User: The target is a putative lipoprotein from Geobacteraceae, possibly just one domain of it, and the binder is a nanobody.

Target sequence: MKKSALLMMLFLALATACSSGEDKSKELFQTAQLEENQNNIEHAKQLYKEIVTKYPKSKLAKQAQERLDSL

Starting nanobody: QVQLVESGGGSVQAGGSLRLSCAASGYTGSIIAMAWFRQAPGKGDERVAVIYKLFGRTNYADSVKGRFTISQDNAKNTVYLQMNSLKPEDTALYYCASFNFGSPNLQFSNWGQGTQVTVSS

Predicted starting complex, target first:
């Protein structure tokens, strides 16, 4: 009984962390796109790399890697 | 919608300082970057300084590094540009802009009308 409640609390905390990371990766990705459009290519690359390294499970990590590979 | 209003411009002698303010109103929760741009007569726009919502990171044009500082207050509705060691080439119309989450063109989309800065030798 107590172990089941603890496991549910751990699962909820993990889900919350994943949601926060997805929001952070969205902000990073849009910031990187802005910098790309402003011709600040090196800063854009740093931001895309931050997504890939810090938020590898984000839905945007694959897209960030694709942008890195093409720049 | 976001409205941006600049203030703090004026005339100053070379070596002097000015502090510009950009007050944001309306729905500011979608802002993820704010910047100061300047336009001197006969020149294109130059992005002078940017502050990102992402941990308050900043970026500067090479021409102003070490002299200008972008910052924001605790309310996050006002952005400042502290301009020190001013030079005549800093003479321009200074205006602020915001980049909002979800902008379809991926560019700064809200613009102030600007405040004039004139630096005399």
């Amino acid at each position: 009984m107590k172990k089941s409640a603890l496991l549910m609390m751990l699962f909820l905390a993990l889900a919350t962390a994943c949601s926060s990371g997805e929001d952070k990766s969205k902000e990073l990705f849009q910031t990187a796109q802005l910098e790309e459009n402003q011709n600040n290519i090196e800063h854009a690359k740093q931001l895309y790399k931050e997504i890939v390294t810090k938020y590898p499970k984000s839905k945007l990590a694959k897209q960030a890697q694709e942008r890195l590979d093409s720049l | 919608q976001v409205q941006l209003v600049e203030s703090g411009g004026g005339s100053v002698q070379a070596g002097g300082s000015l502090r510009l303010s950009c007050a944001a109103s309306g729905y500011t929760g979608s802002i993820i970057a704010m910047a100061w741009f300047r336009q001197a007569p006969g020149k294109g726009d130059e992005r002078v300084a940017v502050i990102y919502k992402l941990f308050g990171r900043t970026n500067y044009a090479d021409s102003v590094k070490g002299r200008f500082t972008i910052s924001q207050d605790n309310a996050k509705n006002t952005v400042y540009l502290q301009m020190n060691s001013l030079k005549p080439e800093d003479t321009a119309l200074y205006y602020c802009a915001s980049f909002n989450f979800g902008s379809p063109n991926l560019q700064f989309s809200n613009w102030g009308q600007g405040t004039q800065v004139t630096v005399s030798s």

How does this design sit on the target?

Expert: The structures are modelled, so every effect on binding is a prediction. Numbering runs sequentially along each chain, with no antibody scheme.

The nanobody lies against a mostly helical surface. In CDR3, F99, F101, L106 and F108 cover the target's K26, Q30, Q33, L34 and Q38, with backbone hydrogen bonds to its Q30 and N37. I32 in CDR1 and L54 in CDR2 rest on target E27. Also in CDR2, Y52 hydrogen-bonds to target E35 and R57 forms a salt bridge with target E50. Framework R47 makes another with E35.

User: What does F101L, in CDR3, do as a first step?

Expert: It is predicted to be harmless, with no real gain either. F101 lies against the target's K26 and Q30, while leucine reaches only Q30, which suggests the K26 contact contributes little. The starting design remains the baseline, the best so far, on which each step builds.

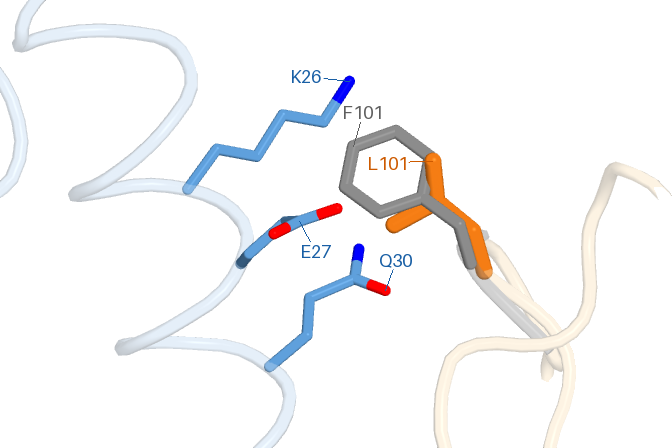
F101L beside target K26, E27 and Q30, with the old side chain gray, the new one orange and target residues blue. In every panel, a dashed line is a polar contact in that particular model; only those that persist from model to model count as bonds in the text.

User: And Y52H, in CDR2?

Expert: The mutation is predicted to be harmful. Y52 packs against the target's T31, E35 and H43 and hydrogen-bonds to E35. Histidine is shorter and more polar, so it may fill that space poorly, but the variant has no reliable pose to confirm this. Tyrosine stays.

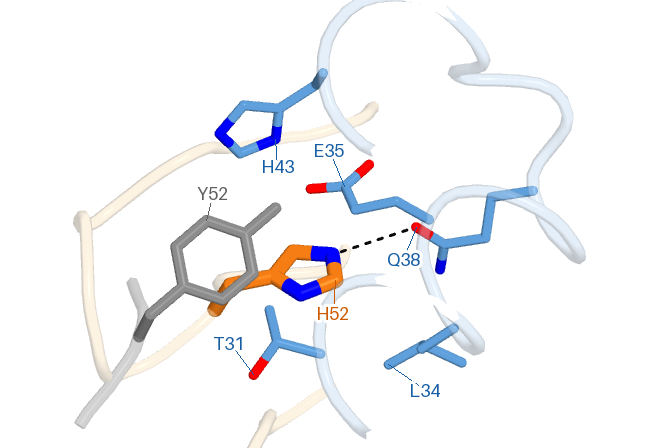
Y52H with target T31, E35 and H43.

User: How about F99L, in CDR3?

Expert: The modelled interaction gets weaker. F99 covers the target's Q30 and L34, and a broad ring may suit that patch better than leucine's smaller, branched side chain. The variant's placement is uncertain, so that is only an inference. The baseline keeps F99.

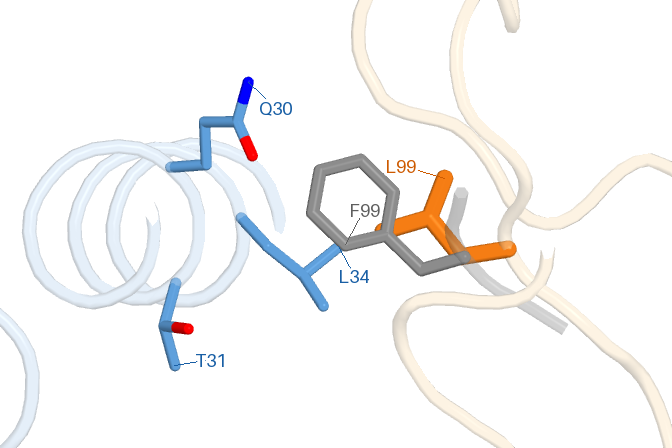
F99L with target Q30, T31 and L34.

User: What happens with L106A, in the same loop?

Expert: It is predicted to strengthen binding greatly and becomes the baseline. Like leucine, alanine packs against target Q33 and makes a backbone hydrogen bond to target N37. These unchanged contacts don't explain the gain, though a smaller side chain may let the loop settle more comfortably.

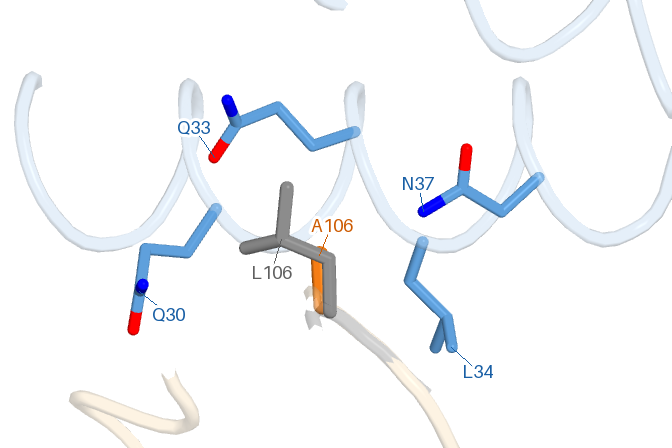
L106A with target Q33, L34 and N37.

User: What about I32V in CDR1 together with Y52L and F55T in CDR2?

Expert: The combination is predicted to be helpful, and all three mutations carry forward. The pose shifts. V32 packs on target E27, which I32 only grazes in the previous baseline. L52 gives up tyrosine's contacts with target E35 and H43 and lies against E27 and T31. Where F55 has no steady contact, T55 packs on target K24 and L28 and hydrogen-bonds to E27 through both backbone and side chain.

Elsewhere, binder K53 gains a backbone hydrogen bond to E27, L54 moves from E27 to target D23, N59 meets target H43, and G102 loses its bond to target Q30. The new bonds around E27 plausibly help, but no single mutation can take the credit.

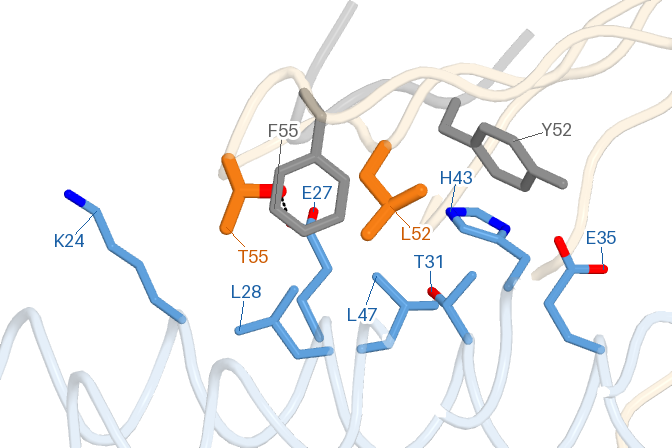
Y52L and F55T with target K24, E27, L28, T31, E35 and H43.

User: How does F99P fare on that baseline?

Expert: It is predicted to weaken binding and is dropped. Proline only brushes target Q30 and loses the ring's contact with L34. The pose shifts: binder S30 picks up target E27 and V32 picks up Q30, but R47 loses its salt bridge to target E35, and L52 and K53 leave E27. As with leucine, the result suggests that position 99 needs a broad surface.

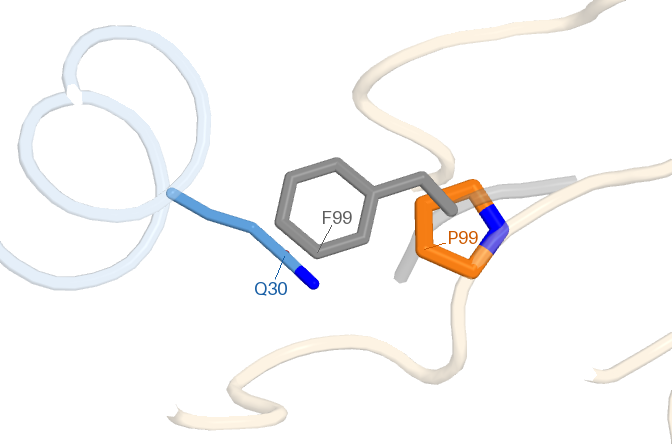
F99P near target Q30, with the old binder laid onto the new pose.

User: What if CDR2 takes R57N?

Expert: The modelled interaction gets much weaker, so R57 stays. Arginine packs against target E50 and forms a salt bridge with it, whereas the short, neutral asparagine offers only a hydrogen bond. The charge pair seems to be worth more than any repulsion between arginine and the target's nearby K54.

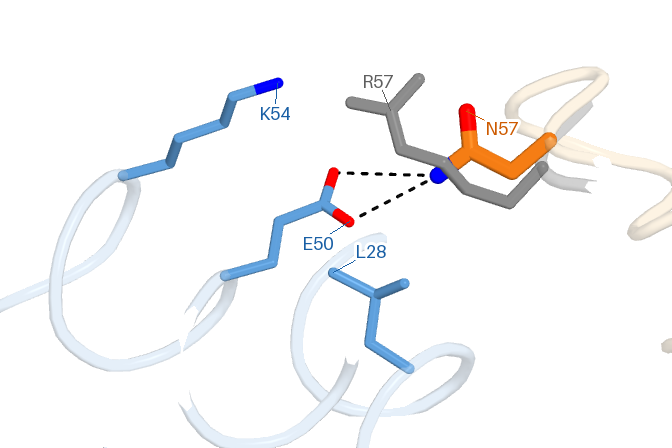
R57N with target L28, E50 and K54.

User: And T58N, next door?

Expert: It is predicted to be very harmful and is not kept. T58 makes only glancing contact with target H43, and the variant cannot be placed with confidence, so contacts don't account for the loss. Threonine's branched side chain may help hold the local backbone in shape.

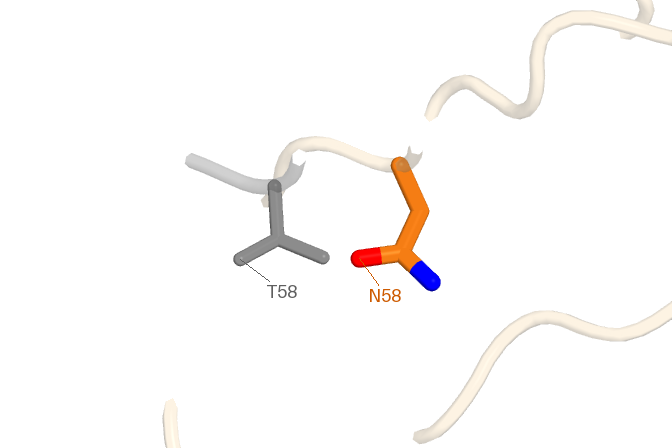
T58N, with no target residue close enough to be drawn.

User: What comes of combining R57L, F101L and F108L?

Expert: Together they are predicted to weaken binding sharply, and the baseline stands. No dependable pose emerges. Leucine cannot form R57's salt bridge with target E50, and the CDR3 mutations remove the rings that lie on target K26 and Q30 and on L34 and Q38. F101L alone is neutral in the starting design, so suspicion falls on the other two, though their shares can't be separated.

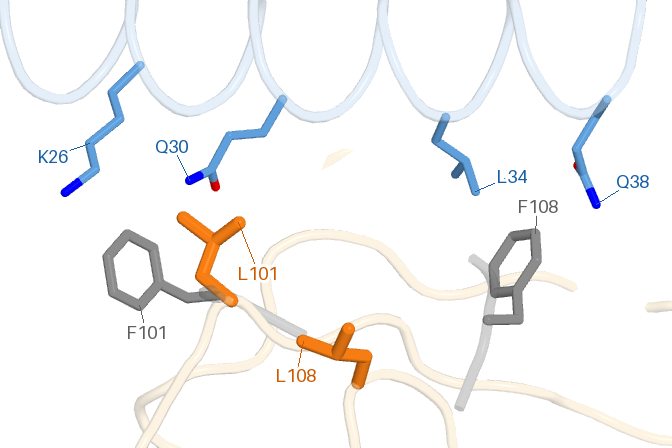
F101L and F108L with target K26, Q30, L34 and Q38, the variant laid onto the earlier pose.

User: And L52P and R57G in CDR2, with N105D in CDR3?

Expert: This set is predicted to be very harmful and is discarded. P52 keeps target E27 but loses T31. G57 has no side chain to reach target E50, and D105 only skims target N37, to which N105 makes a backbone hydrogen bond. Binder V32 and L54 gain packing on target Q30 and E27 respectively, apparently too little to compensate. Any of the three mutations could contribute.

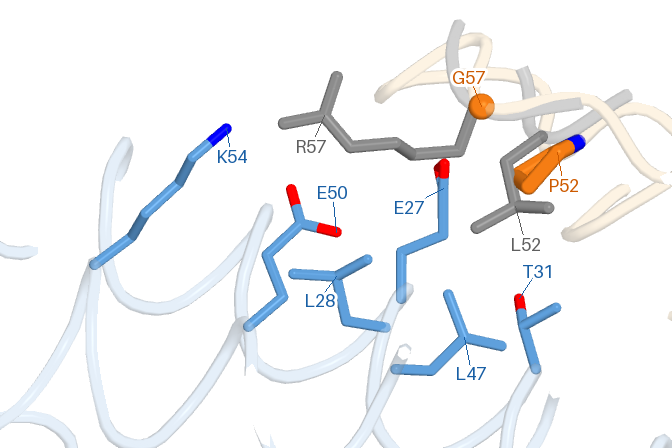
L52P and R57G with target E27, T31, E50 and K54.

User: What does F108R do in CDR3?

Expert: The modelled interaction becomes far weaker, and the baseline is unchanged. F108 packs against the target's L34 and Q38. With arginine the nanobody takes a different pose, in which the residue hydrogen-bonds to target N37 and N39 instead. A flexible, charged side chain is probably a poor cover for the hydrophobic L34.

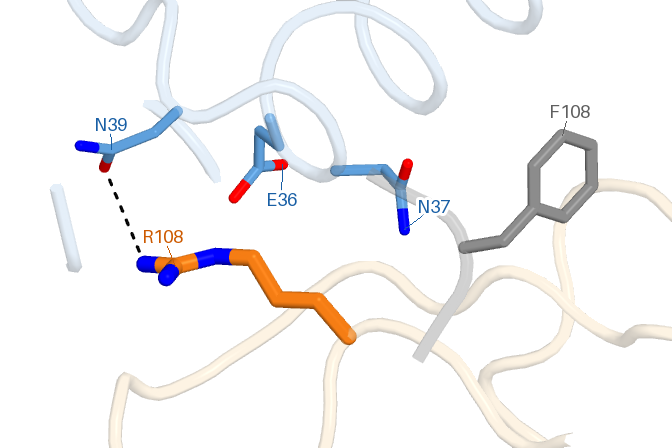
F108R with target E36, N37 and N39, the old binder laid onto the new pose.

User: What about N105T by itself?

Expert: A large weakening of binding is predicted, so N105 stays. Its hydrogen bond to target N37 runs through the backbone, which threonine could in principle also supply. Asparagine may favor the loop shape that presents this bond, but the variant's pose is too uncertain to tell.

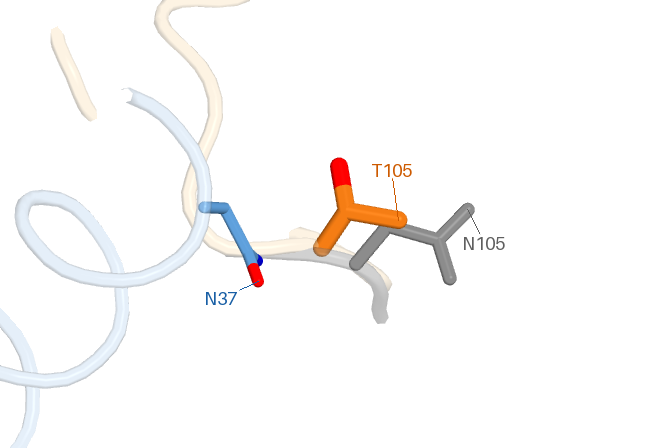
N105T near target N37, the variant laid onto the earlier pose.

User: And F108Y?

Expert: It is predicted to be helpful and joins the baseline. Tyrosine keeps the ring packed on target L34 and Q38. Its hydroxyl may suit the polar surroundings, but no new hydrogen bond appears, so the contacts leave the improvement unexplained.

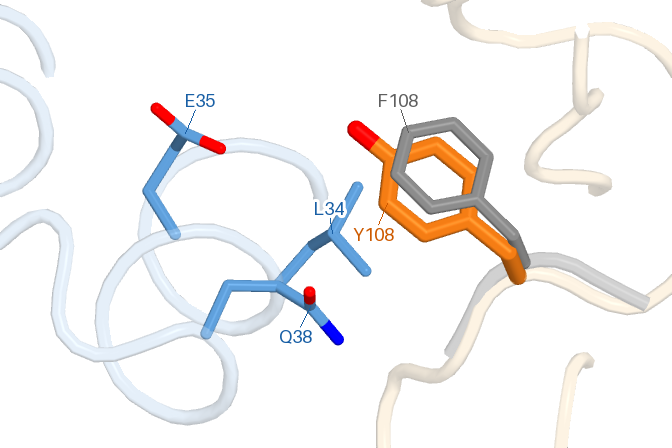
F108Y with target L34, E35 and Q38.

User: What happens if L52Y restores the original CDR2 residue?

Expert: The modelled interaction gets much weaker, and L52 stays. Leucine now packs against the target's E27, L28 and T31, while the tyrosine variant has no trustworthy pose. Tyrosine fits in the starting design, so the likely issue is context: the shifted CDR2 may leave too little room for a ring.

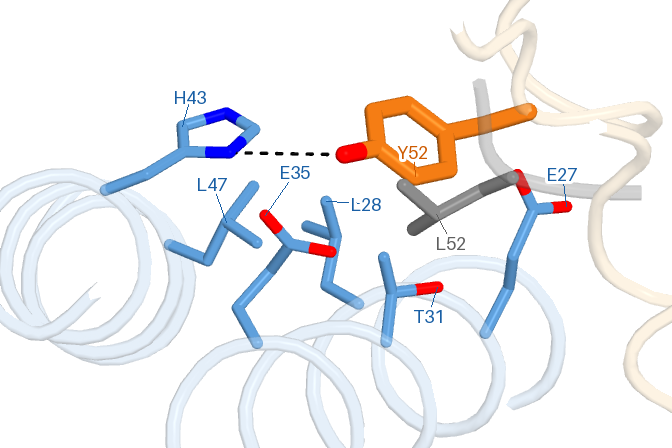
L52Y with target E27, L28, T31, E35 and H43.

User: How does V32T, in CDR1, turn out?

Expert: It is predicted to be strongly harmful, and valine is retained. V32 packs against target E27. Threonine has nearly the same shape but swaps a methyl for a hydroxyl, which may be costly in a packed spot. With the variant's placement in doubt, that remains a guess.

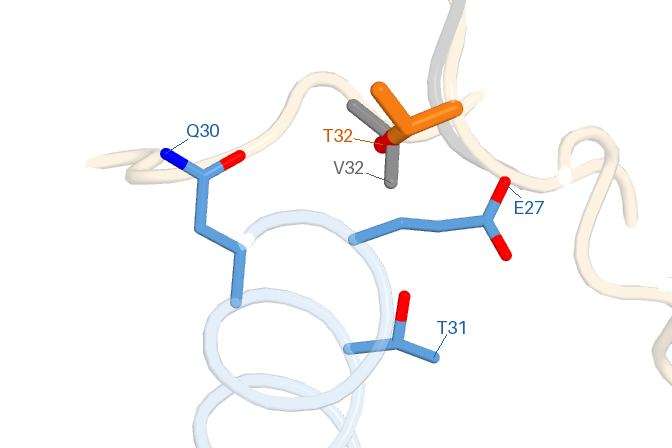
V32T with target E27, Q30 and T31, the variant laid onto the earlier pose.

User: And L52N?

Expert: This mutation is predicted to weaken binding greatly and is set aside. Asparagine is close to leucine in size, but its polar amide probably suits the packing against target E27, L28 and T31 poorly. No convincing pose is available to check that.

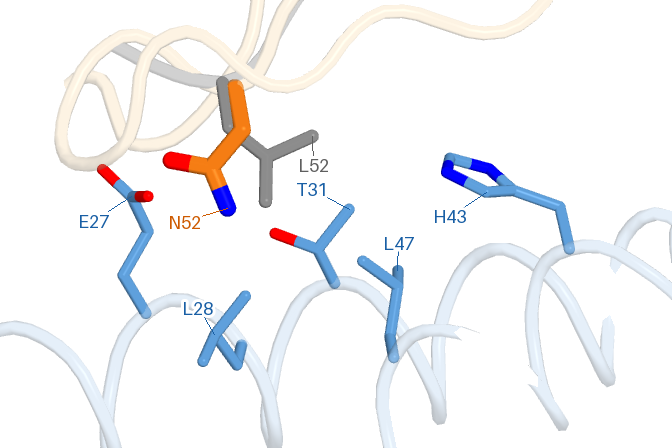
L52N with target E27, L28 and T31, the variant laid onto the earlier pose.

User: What about L52M?

Expert: The modelled interaction is much weaker, so leucine stays. Methionine still packs on target E27 and T31 but trades L28 for the target's L47. Being hydrophobic is apparently not enough, and leucine's compact, branched shape may matter too.

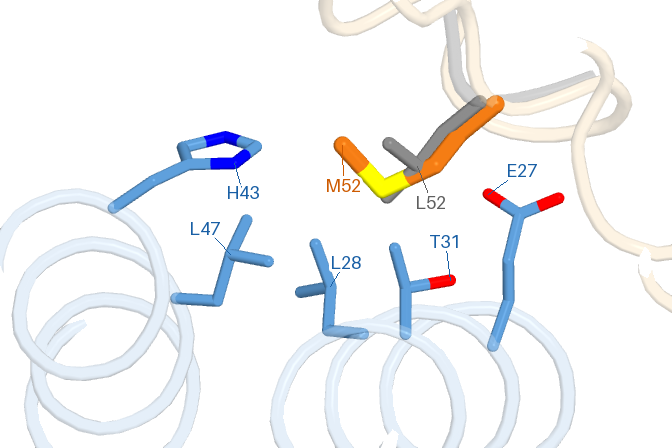
L52M with target E27, L28, T31 and L47.

User: What does Y108N do in CDR3?

Expert: It is predicted to be very harmful, and the baseline keeps Y108. Asparagine is polar but lacks the ring that covers target L34 and Q38. Its pose is unresolved, yet the result fits the pattern that only aromatic residues fare well here.

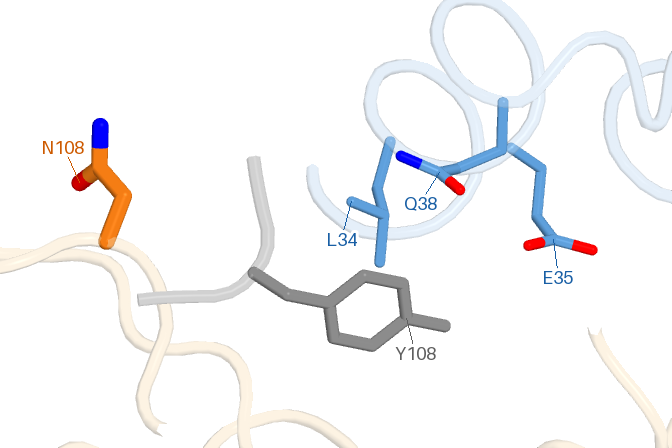
Y108N with target L34, E35 and Q38, the variant laid onto the earlier pose.

User: Which design comes out best overall?

Expert: The one carrying I32V, Y52L, F55T, L106A and F108Y. It is predicted to bind far more strongly than the start, and its interface is modelled with confidence.

Final sequence: QVQLVESGGGSVQAGGSLRLSCAASGYTGSIVAMAWFRQAPGKGDERVAVILKLTGRTNYADSVKGRFTISQDNAKNTVYLQMNSLKPEDTALYYCASFNFGSPNAQYSNWGQGTQVTVSS

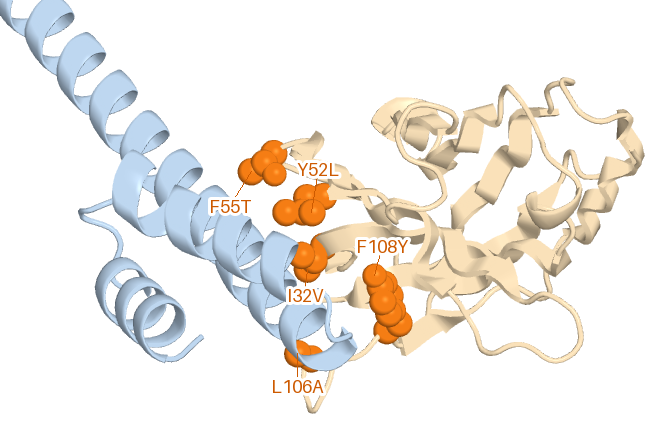
The whole final complex, with the target pale blue, the binder pale orange and side chains that differ from the start as orange spheres.

User: So what does this target want from a binder?

Expert: The predictions favor aromatic rings at binder positions 99 and 108, flanking target L34, with tyrosine preferred at 108. Nearby, they favor a small residue at 106 and asparagine at 105, both bonding to target N37 through the backbone. Position 101 appears more forgiving.

Around target E27, they favor nonpolar V32, leucine at 52 in this pose, and hydrogen bonds from T55 and the backbone of K53 and L54. The salt bridges from binder R57 to target E50 and from binder R47 to target E35 both persist, though only the first is probed by mutation.

The predictions argue against removing the rings at 99 and 108 or the charge at 57, and against polar replacements at 32 and 52. Even modest changes in size or shape, such as L52M, or at a residue with little contact, such as T58N, can carry a large predicted cost.